Student: The target is a CENP-V/GFA domain-containing protein: MGEEYKVCCDCGSVEATMYGVPRVTGICHCSDCRELRQVPFFQVVAYEEPNLKLTKGEDNVMGFQHPTKRMKRIFCKSCGETIYSTNGMNWKIVSQLLVKKSNDNELPEIMKPRAHFFYSSRVIDVNDNLPGKD

The starting binder is a nanobody: QVQLQESGGGLVQAGGSLRLSCAASGSISSLFLMDWDRQAPGKQRELVATIYGDGNINYADSVKGRFTISRDNAKNTVYLQMNSLKPEDTAVYYCNAYRFDEYRELVRYWGQGTQVTVSS

Predicted starting complex, target first:
Amino acid sequence: MGEEYKVCCDCGSVEATMYGVPRVTGICHCSDCRELRQVPFFQVVAYEEPNLKLTKGEDNVMGFQHPTKRMKRIFCKSCGETIYSTNGMNWKIVSQLLVKKSNDNELPEIMKPRAHFFYSSRVIDVNDNLPGKD
Amino acid sequence: QVQLQESGGGLVQAGGSLRLSCAASGSISSLFLMDWDRQAPGKQRELVATIYGDGNINYADSVKGRFTISRDNAKNTVYLQMNSLKPEDTAVYYCNAYRFDEYRELVRYWGQGTQVTVSS
Repeated sequence: MGEEYKVCCDCGSVEATMYGVPRVTGICHCSDCRELRQVPFFQVVAYEEPNLKLTKGEDNVMGFQHPTKRMKRIFCKSCGETIYSTNGMNWKIVSQLLVKKSNDNELPEIMKPRAHFFYSSRVIDVNDNLPGKD
Repeated sequence: QVQLQESGGGLVQAGGSLRLSCAASGSISSLFLMDWDRQAPGKQRELVATIYGDGNINYADSVKGRFTISRDNAKNTVYLQMNSLKPEDTAVYYCNAYRFDEYRELVRYWGQGTQVTVSS
């Protein structure tokens, strides 16, 4: 049995559980991530659909399907915090920052970012040793 | 557009080793990542090992220390070296490749799979 990792929203009414190794971890600089999430880059933890489940408060979420992109955001109805979003392959994508916040400000080793994606589209330089800045 | 062909599976006794290969029909250095999944009868597919386009690697806990993923960009091939094999490693092993298209959407390519059977 693989390890389990949990995230929860600020109000505590919604929890999600992630099972095993994420398919992807990294830092995405693409314009979609920046614009749709209103951030300078997005720190990604991505799981395939069956490997992330709402395990508390599944009746207390709403979804927003972006009208022209395949992204759908799933967020807590009570506090508005996004729990995960989806892509066109139905992966479930969580912010690394939500993982840290839910786990005593620690990011599990398997969820640490492995690379930058779309670095040529960045709006801010990131000074780390991760690959993918070419 | 990318075609993947796995090879190197077979029957091996517990404690033994196998090396799987995944030959790609095009350059693998421009891919977002490649990985190996496996699926045992009656079970869901599980991620085994990942190699990103820039060479970073991730492993499932169940194989860490026993399996090694690597690649040869000149041969457009990714390898999975499997040591200290256990009966629980019995599965069909699939190679996957992922790239982003011009619209920044992920495109996945699957191989046909190669059977690994570990006898006790």

Where do they meet?

Tutor: With sequential rather than antibody numbering, binder CDR1 and CDR2 cover target Arg23, Val24, Arg114, Phe117 and Pro131, while CDR3 reaches target Met89, Trp91 and Phe118. All structures and outcomes here are computed, with no experiment to confirm them. Each candidate makes substitutions in the baseline, the best binder so far.

Student: Take tyrosine 52 to glycine, tyrosine 98 to arginine and phenylalanine 100 to glycine. On the target, Tyr52 meets Val24, Thr25, Arg114 and Phe117; binder Tyr98 meets Arg23, Met89 and Trp91; binder Phe100 meets Phe118. Will this candidate engage more strongly?

Tutor: No, far less strongly in the prediction, with no reliable pose. Stripping three aromatic rings probably removes too much packing.

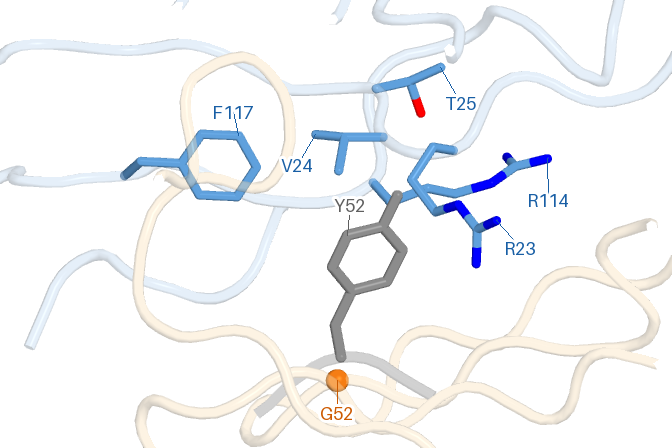
Tyrosine 52 (gray) to glycine (orange), overlaid on the baseline pose, with target Val24, Arg114 and Phe117 in blue. In every panel, a dashed line is a polar contact in that particular model; the text counts only contacts that most of the models share.

Student: Binder Leu33 only grazes target Arg23 and Val24. Is leucine 33 to alanine bad news?

Tutor: Yes, predicted binding suffers. Alanine makes no consistent contact, and binder Tyr52 and Tyr98 lose target Phe117 and Met89, respectively. Leucine may brace those rings.

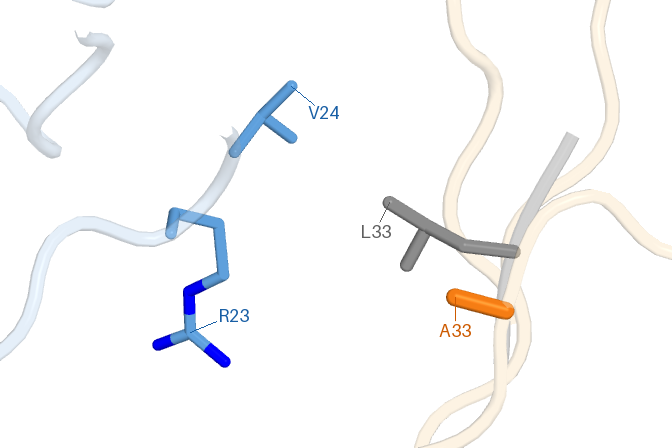
Leucine 33 to alanine beside target Arg23 and Val24.

Student: Assess tyrosine 52 to serine, asparagine 56 to tyrosine and leucine 106 to tyrosine. Binder Tyr52 and Asn56 share target Arg114, while binder Leu106 covers target Met89 and Trp91. Does this damage binding?

Tutor: It does; modelled binding suffers badly, and placement becomes uncertain. Lost packing or crowding by the new rings could be responsible.

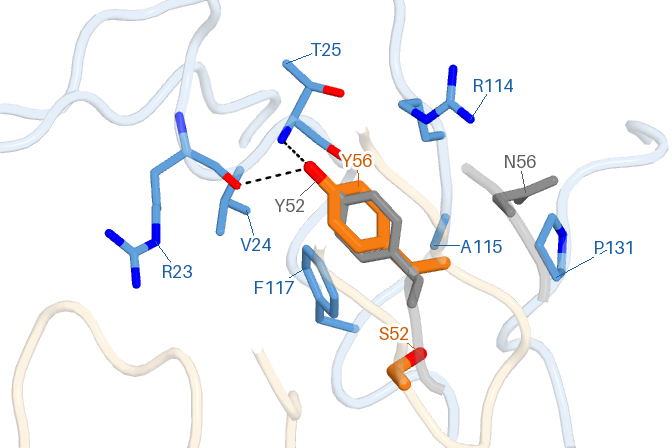
Asparagine 56 to tyrosine and tyrosine 52 to serine near target Arg114, Phe117 and Pro131.

Student: Binder Glu105 rests against target Arg70. Glutamate 105 to serine: gain, loss or wash?

Tutor: A large predicted loss, without a dependable pose. Serine may lack the reach and negative charge that suit this arginine.

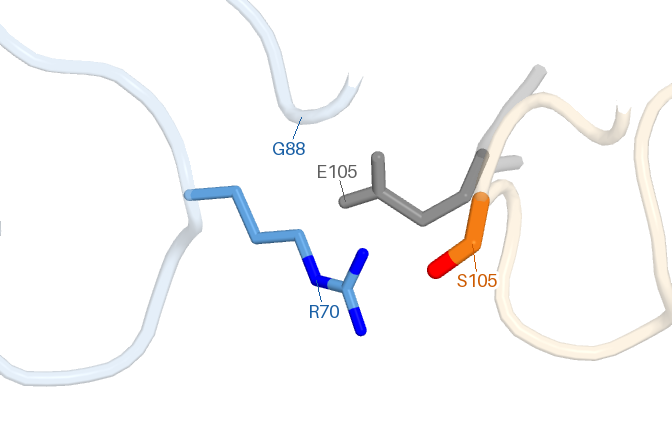
Glutamate 105 to serine near target Arg70 and Gly88.

Student: Should I prioritize leucine 33 to aspartate, asparagine 56 to arginine and tyrosine 59 to lysine? Binder Asn56 hydrogen-bonds to the backbone of target Arg114; the others brush target Val24 and Val21.

Tutor: No, expected binding falls steeply, and no clear pose emerges. Arginine might repel target Arg114, but three new charges arrive together.

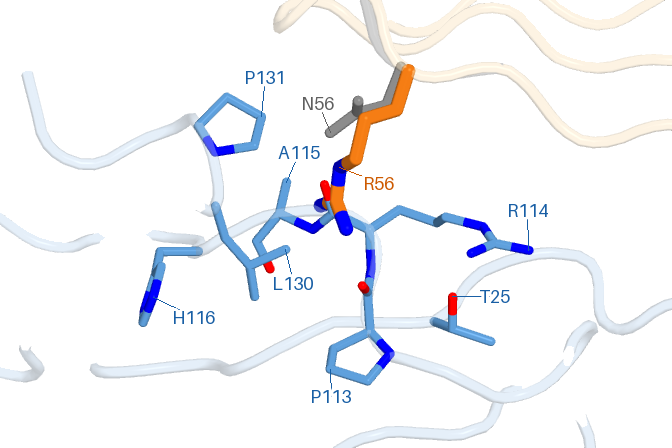
Asparagine 56 to arginine, overlaid on the baseline pose, near target Arg114 and Pro131.

Student: Binder Arg104 hydrogen-bonds to target Ser31 and lies against Phe118. How would you categorize arginine 104 to serine?

Tutor: Affinity-reducing, as computed. The pose is uncertain, but serine is probably too short to cover that ring.

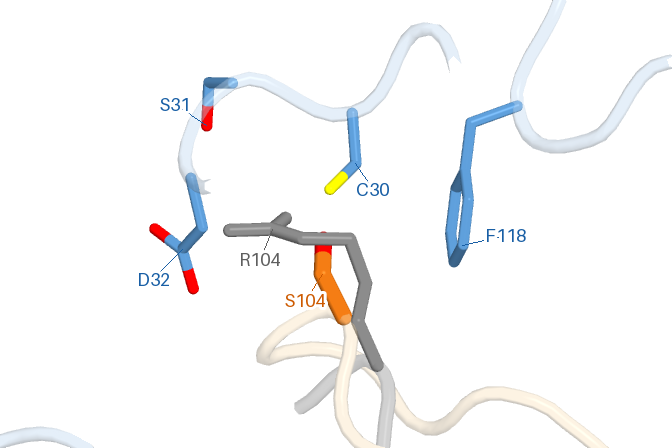
Arginine 104 to serine near target Ser31 and Phe118.

Student: Consider asparagine 56 to tryptophan, arginine 104 to isoleucine and leucine 106 to methionine. Their target partners include Pro131, Phe118 and Trp91, respectively. Will engagement strengthen?

Tutor: No, it is predicted to weaken greatly, leaving no trustworthy pose. Hydrophobic replacements may fit poorly where side chains formed hydrogen bonds.

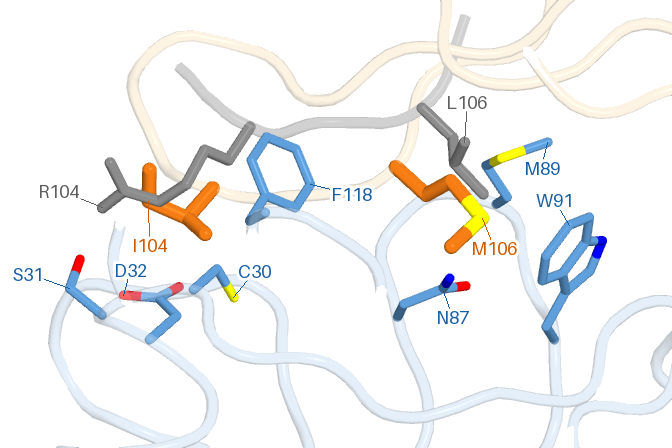
Arginine 104 to isoleucine and leucine 106 to methionine near target Ser31, Trp91 and Phe118.

Student: Are phenylalanine 32 to valine, tyrosine 59 to leucine and arginine 108 to phenylalanine bad news? The original phenylalanine covers target Val24 and Phe117, the tyrosine skims Val21, and the arginine salt-bridges Glu48.

Tutor: Yes, computed binding suffers heavily. With the docking unresolved, lost aromatic packing is only one possible cause.

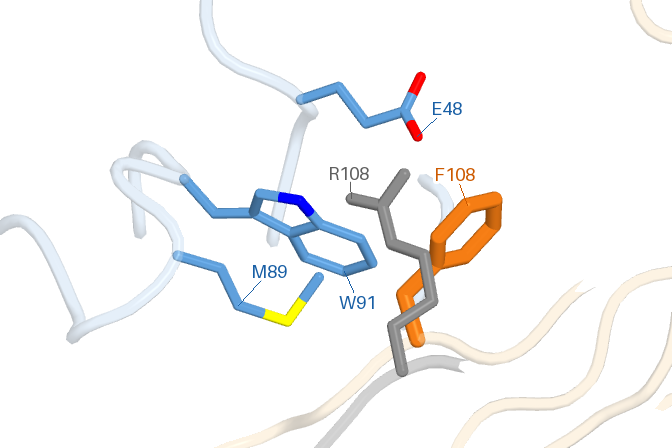
Arginine 108 to phenylalanine near target Glu48, Met89 and Trp91.

Student: Assess aspartate 35 to serine, tyrosine 59 to histidine and phenylalanine 100 to asparagine. The originals respectively salt-bridge target Arg23, skim Val21 and contact Phe118. Is binding damaged?

Tutor: It isn't; predicted binding improves greatly, making this the baseline. Binder Ser35 grazes target Arg23, binder His59 brushes target Val21 and Ile110, and binder Asn100 keeps target Phe118. The backbone of binder Ile57 gains a hydrogen bond to target Arg114. CDR2 may seat better, though the substituted residues' own contacts don't explain the gain.

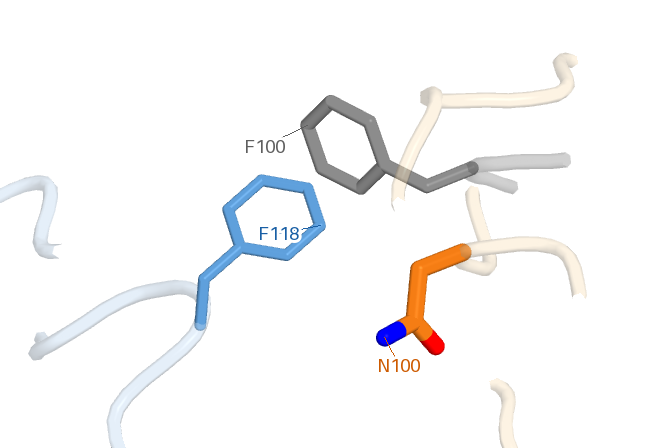
Phenylalanine 100 to asparagine beside target Phe118.

Student: Quick check on threonine 50 to asparagine, asparagine 96 to tryptophan and arginine 108 to alanine. The first two lightly touch target Arg23; the third meets target Glu48 and Met89. Gain, loss or wash?

Tutor: A large modelled loss. Binder Asn50 bonds to the backbone of target Arg23, but the tryptophan finds no steady partner and the alanine loses the salt bridge. Binder Asn56 and Ile57 lose their hydrogen bonds to target Arg114, suggesting a disturbed CDR2.

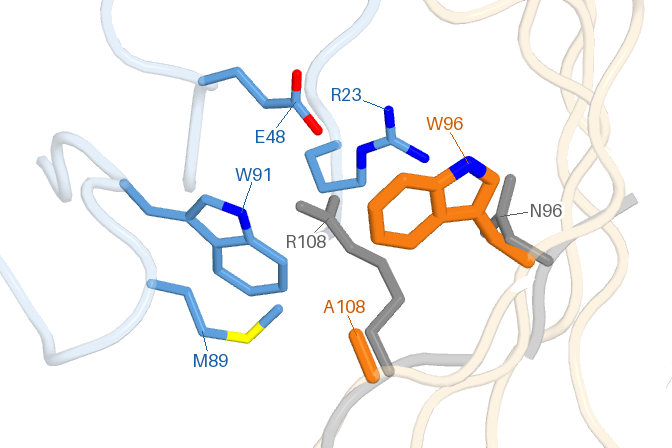
Arginine 108 to alanine and asparagine 96 to tryptophan near target Arg23, Glu48 and Met89.

Student: Should I prioritize aspartate 54 to phenylalanine, leucine 106 to proline and arginine 108 to glycine? The aspartate touches target Pro131; the leucine, Met89, Trp91 and Phe118; the arginine, Glu48 and Met89.

Tutor: No particular reason; expected binding is about unchanged, so the baseline stays. Phenylalanine covers target Pro131 and Gly132, proline retains target Met89 and Trp91, and glycine loses the salt bridge. That bridge may be dispensable, or new packing may compensate.

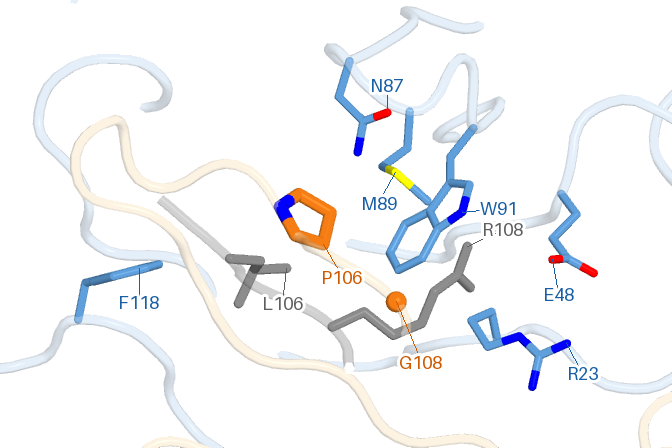
Leucine 106 to proline and arginine 108 to glycine near target Glu48, Met89 and Trp91.

Student: Binder Asn100 sits against target Phe118. Categorize asparagine 100 to phenylalanine.

Tutor: Affinity-enhancing in the prediction, and it becomes the baseline. The restored ring also meets target Phe118, probably with better aromatic packing. The earlier gain therefore appears to come from binder Ser35, His59 or both.

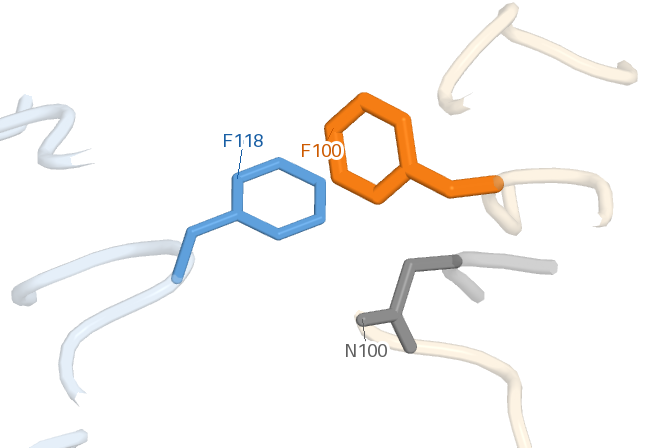
Asparagine 100 to phenylalanine beside target Phe118.

Student: Binder Tyr52 hydrogen-bonds to the backbone of target Thr25 and leans on Arg114 and Phe117. Will tyrosine 52 to valine engage more strongly?

Tutor: No, less strongly, as modelled. Valine keeps only target Arg114. It lacks the ring and hydroxyl, which likely matter, consistent with the glycine and serine candidates.

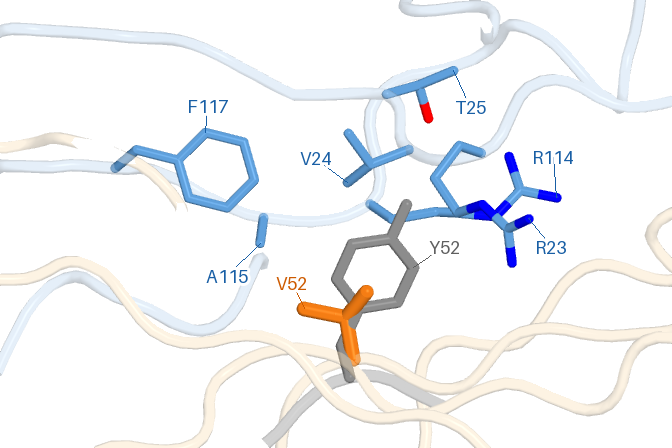
Tyrosine 52 to valine near target Thr25, Arg114 and Phe117.

Student: Binder Asn58 touches target Val21 and hydrogen-bonds to target Arg114 and the Ile110 backbone. Is asparagine 58 to histidine bad news?

Tutor: Yes, predicted binding suffers. Histidine adds contact with target Pro22 and keeps the Ile110 bond, but loses the Arg114 bond, which may matter more than extra packing.

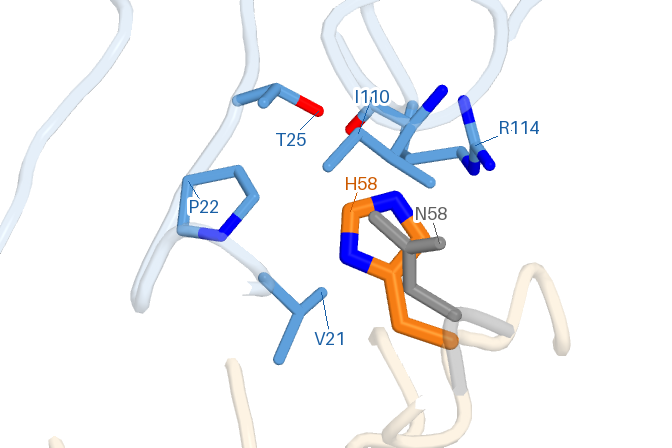
Asparagine 58 to histidine near target Pro22, Ile110 and Arg114.

Student: Assess threonine 50 to tyrosine, tyrosine 98 to histidine and phenylalanine 100 to tyrosine. The first grazes target Arg23, the second spans Arg23, Met89 and Trp91, and the third meets Phe118. Does this damage binding?

Tutor: It does; computed binding drops sharply. Binder Tyr50 reaches target Arg23, Val24 and Arg114, and binder Tyr100 retains target Phe118, but the histidine keeps only target Trp91. Binder Arg45 also loses its salt bridge to target Glu48. Crowding and lost packing could both contribute.

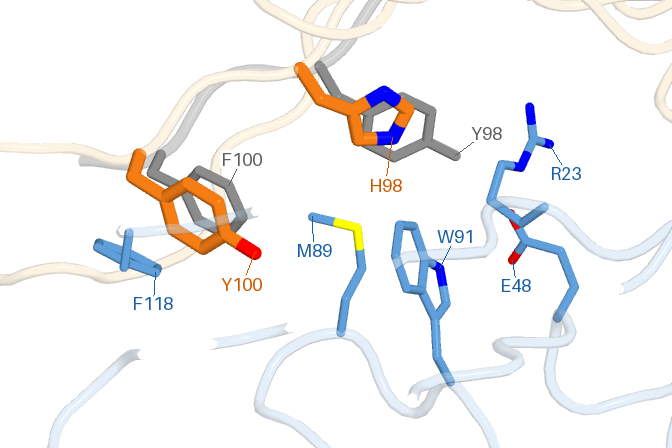
Tyrosine 98 to histidine and phenylalanine 100 to tyrosine near target Met89, Trp91 and Phe118.

Student: Back to binder Asn58, bonded to target Ile110 and Arg114. Asparagine 58 to leucine: gain, loss or wash?

Tutor: A predicted loss. Leucine touches only target Ile110 and makes neither hydrogen bond. As with histidine, the amide's bonding geometry seems hard to replace.

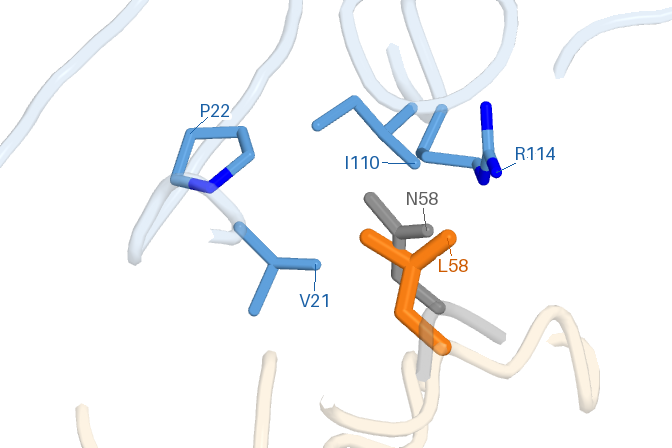
Asparagine 58 to leucine near target Val21, Ile110 and Arg114.

Student: Which design is best overall?

Tutor: The one carrying aspartate 35 to serine and tyrosine 59 to histidine, predicted to bind far better than the start, with a confidently modelled interface: QVQLQESGGGLVQAGGSLRLSCAASGSISSLFLMSWDRQAPGKQRELVATIYGDGNINHADSVKGRFTISRDNAKNTVYLQMNSLKPEDTAVYYCNAYRFDEYRELVRYWGQGTQVTVSS

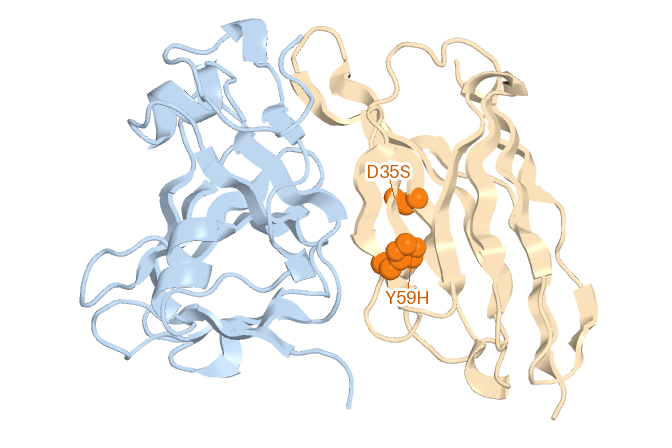
The final complex, with the target pale blue, the binder pale orange, and binder Ser35 and His59 as orange spheres.

Student: What does this target want from a binder?

Tutor: The predictions favor aromatic binder residues: Tyr52 against target Thr25, Arg114 and Phe117, Phe100 against target Phe118, and probably Tyr98 across target Met89 and Trp91. They also favor the amide of binder Asn58 for target Ile110 and Arg114, the long binder Arg104 beside target Phe118, and the acidic binder Glu105 opposite target Arg70.

They support keeping binder Leu33, despite its modest contact, and binder Ser35 and His59 together, since their effects are never separated. They discourage shrinking the aromatic anchors or trading hydrogen bonds to target Arg114 for bulk. Not every salt bridge appears essential: the best design gives one up at binder position 35, while binder Asp37 still pairs with target Arg23.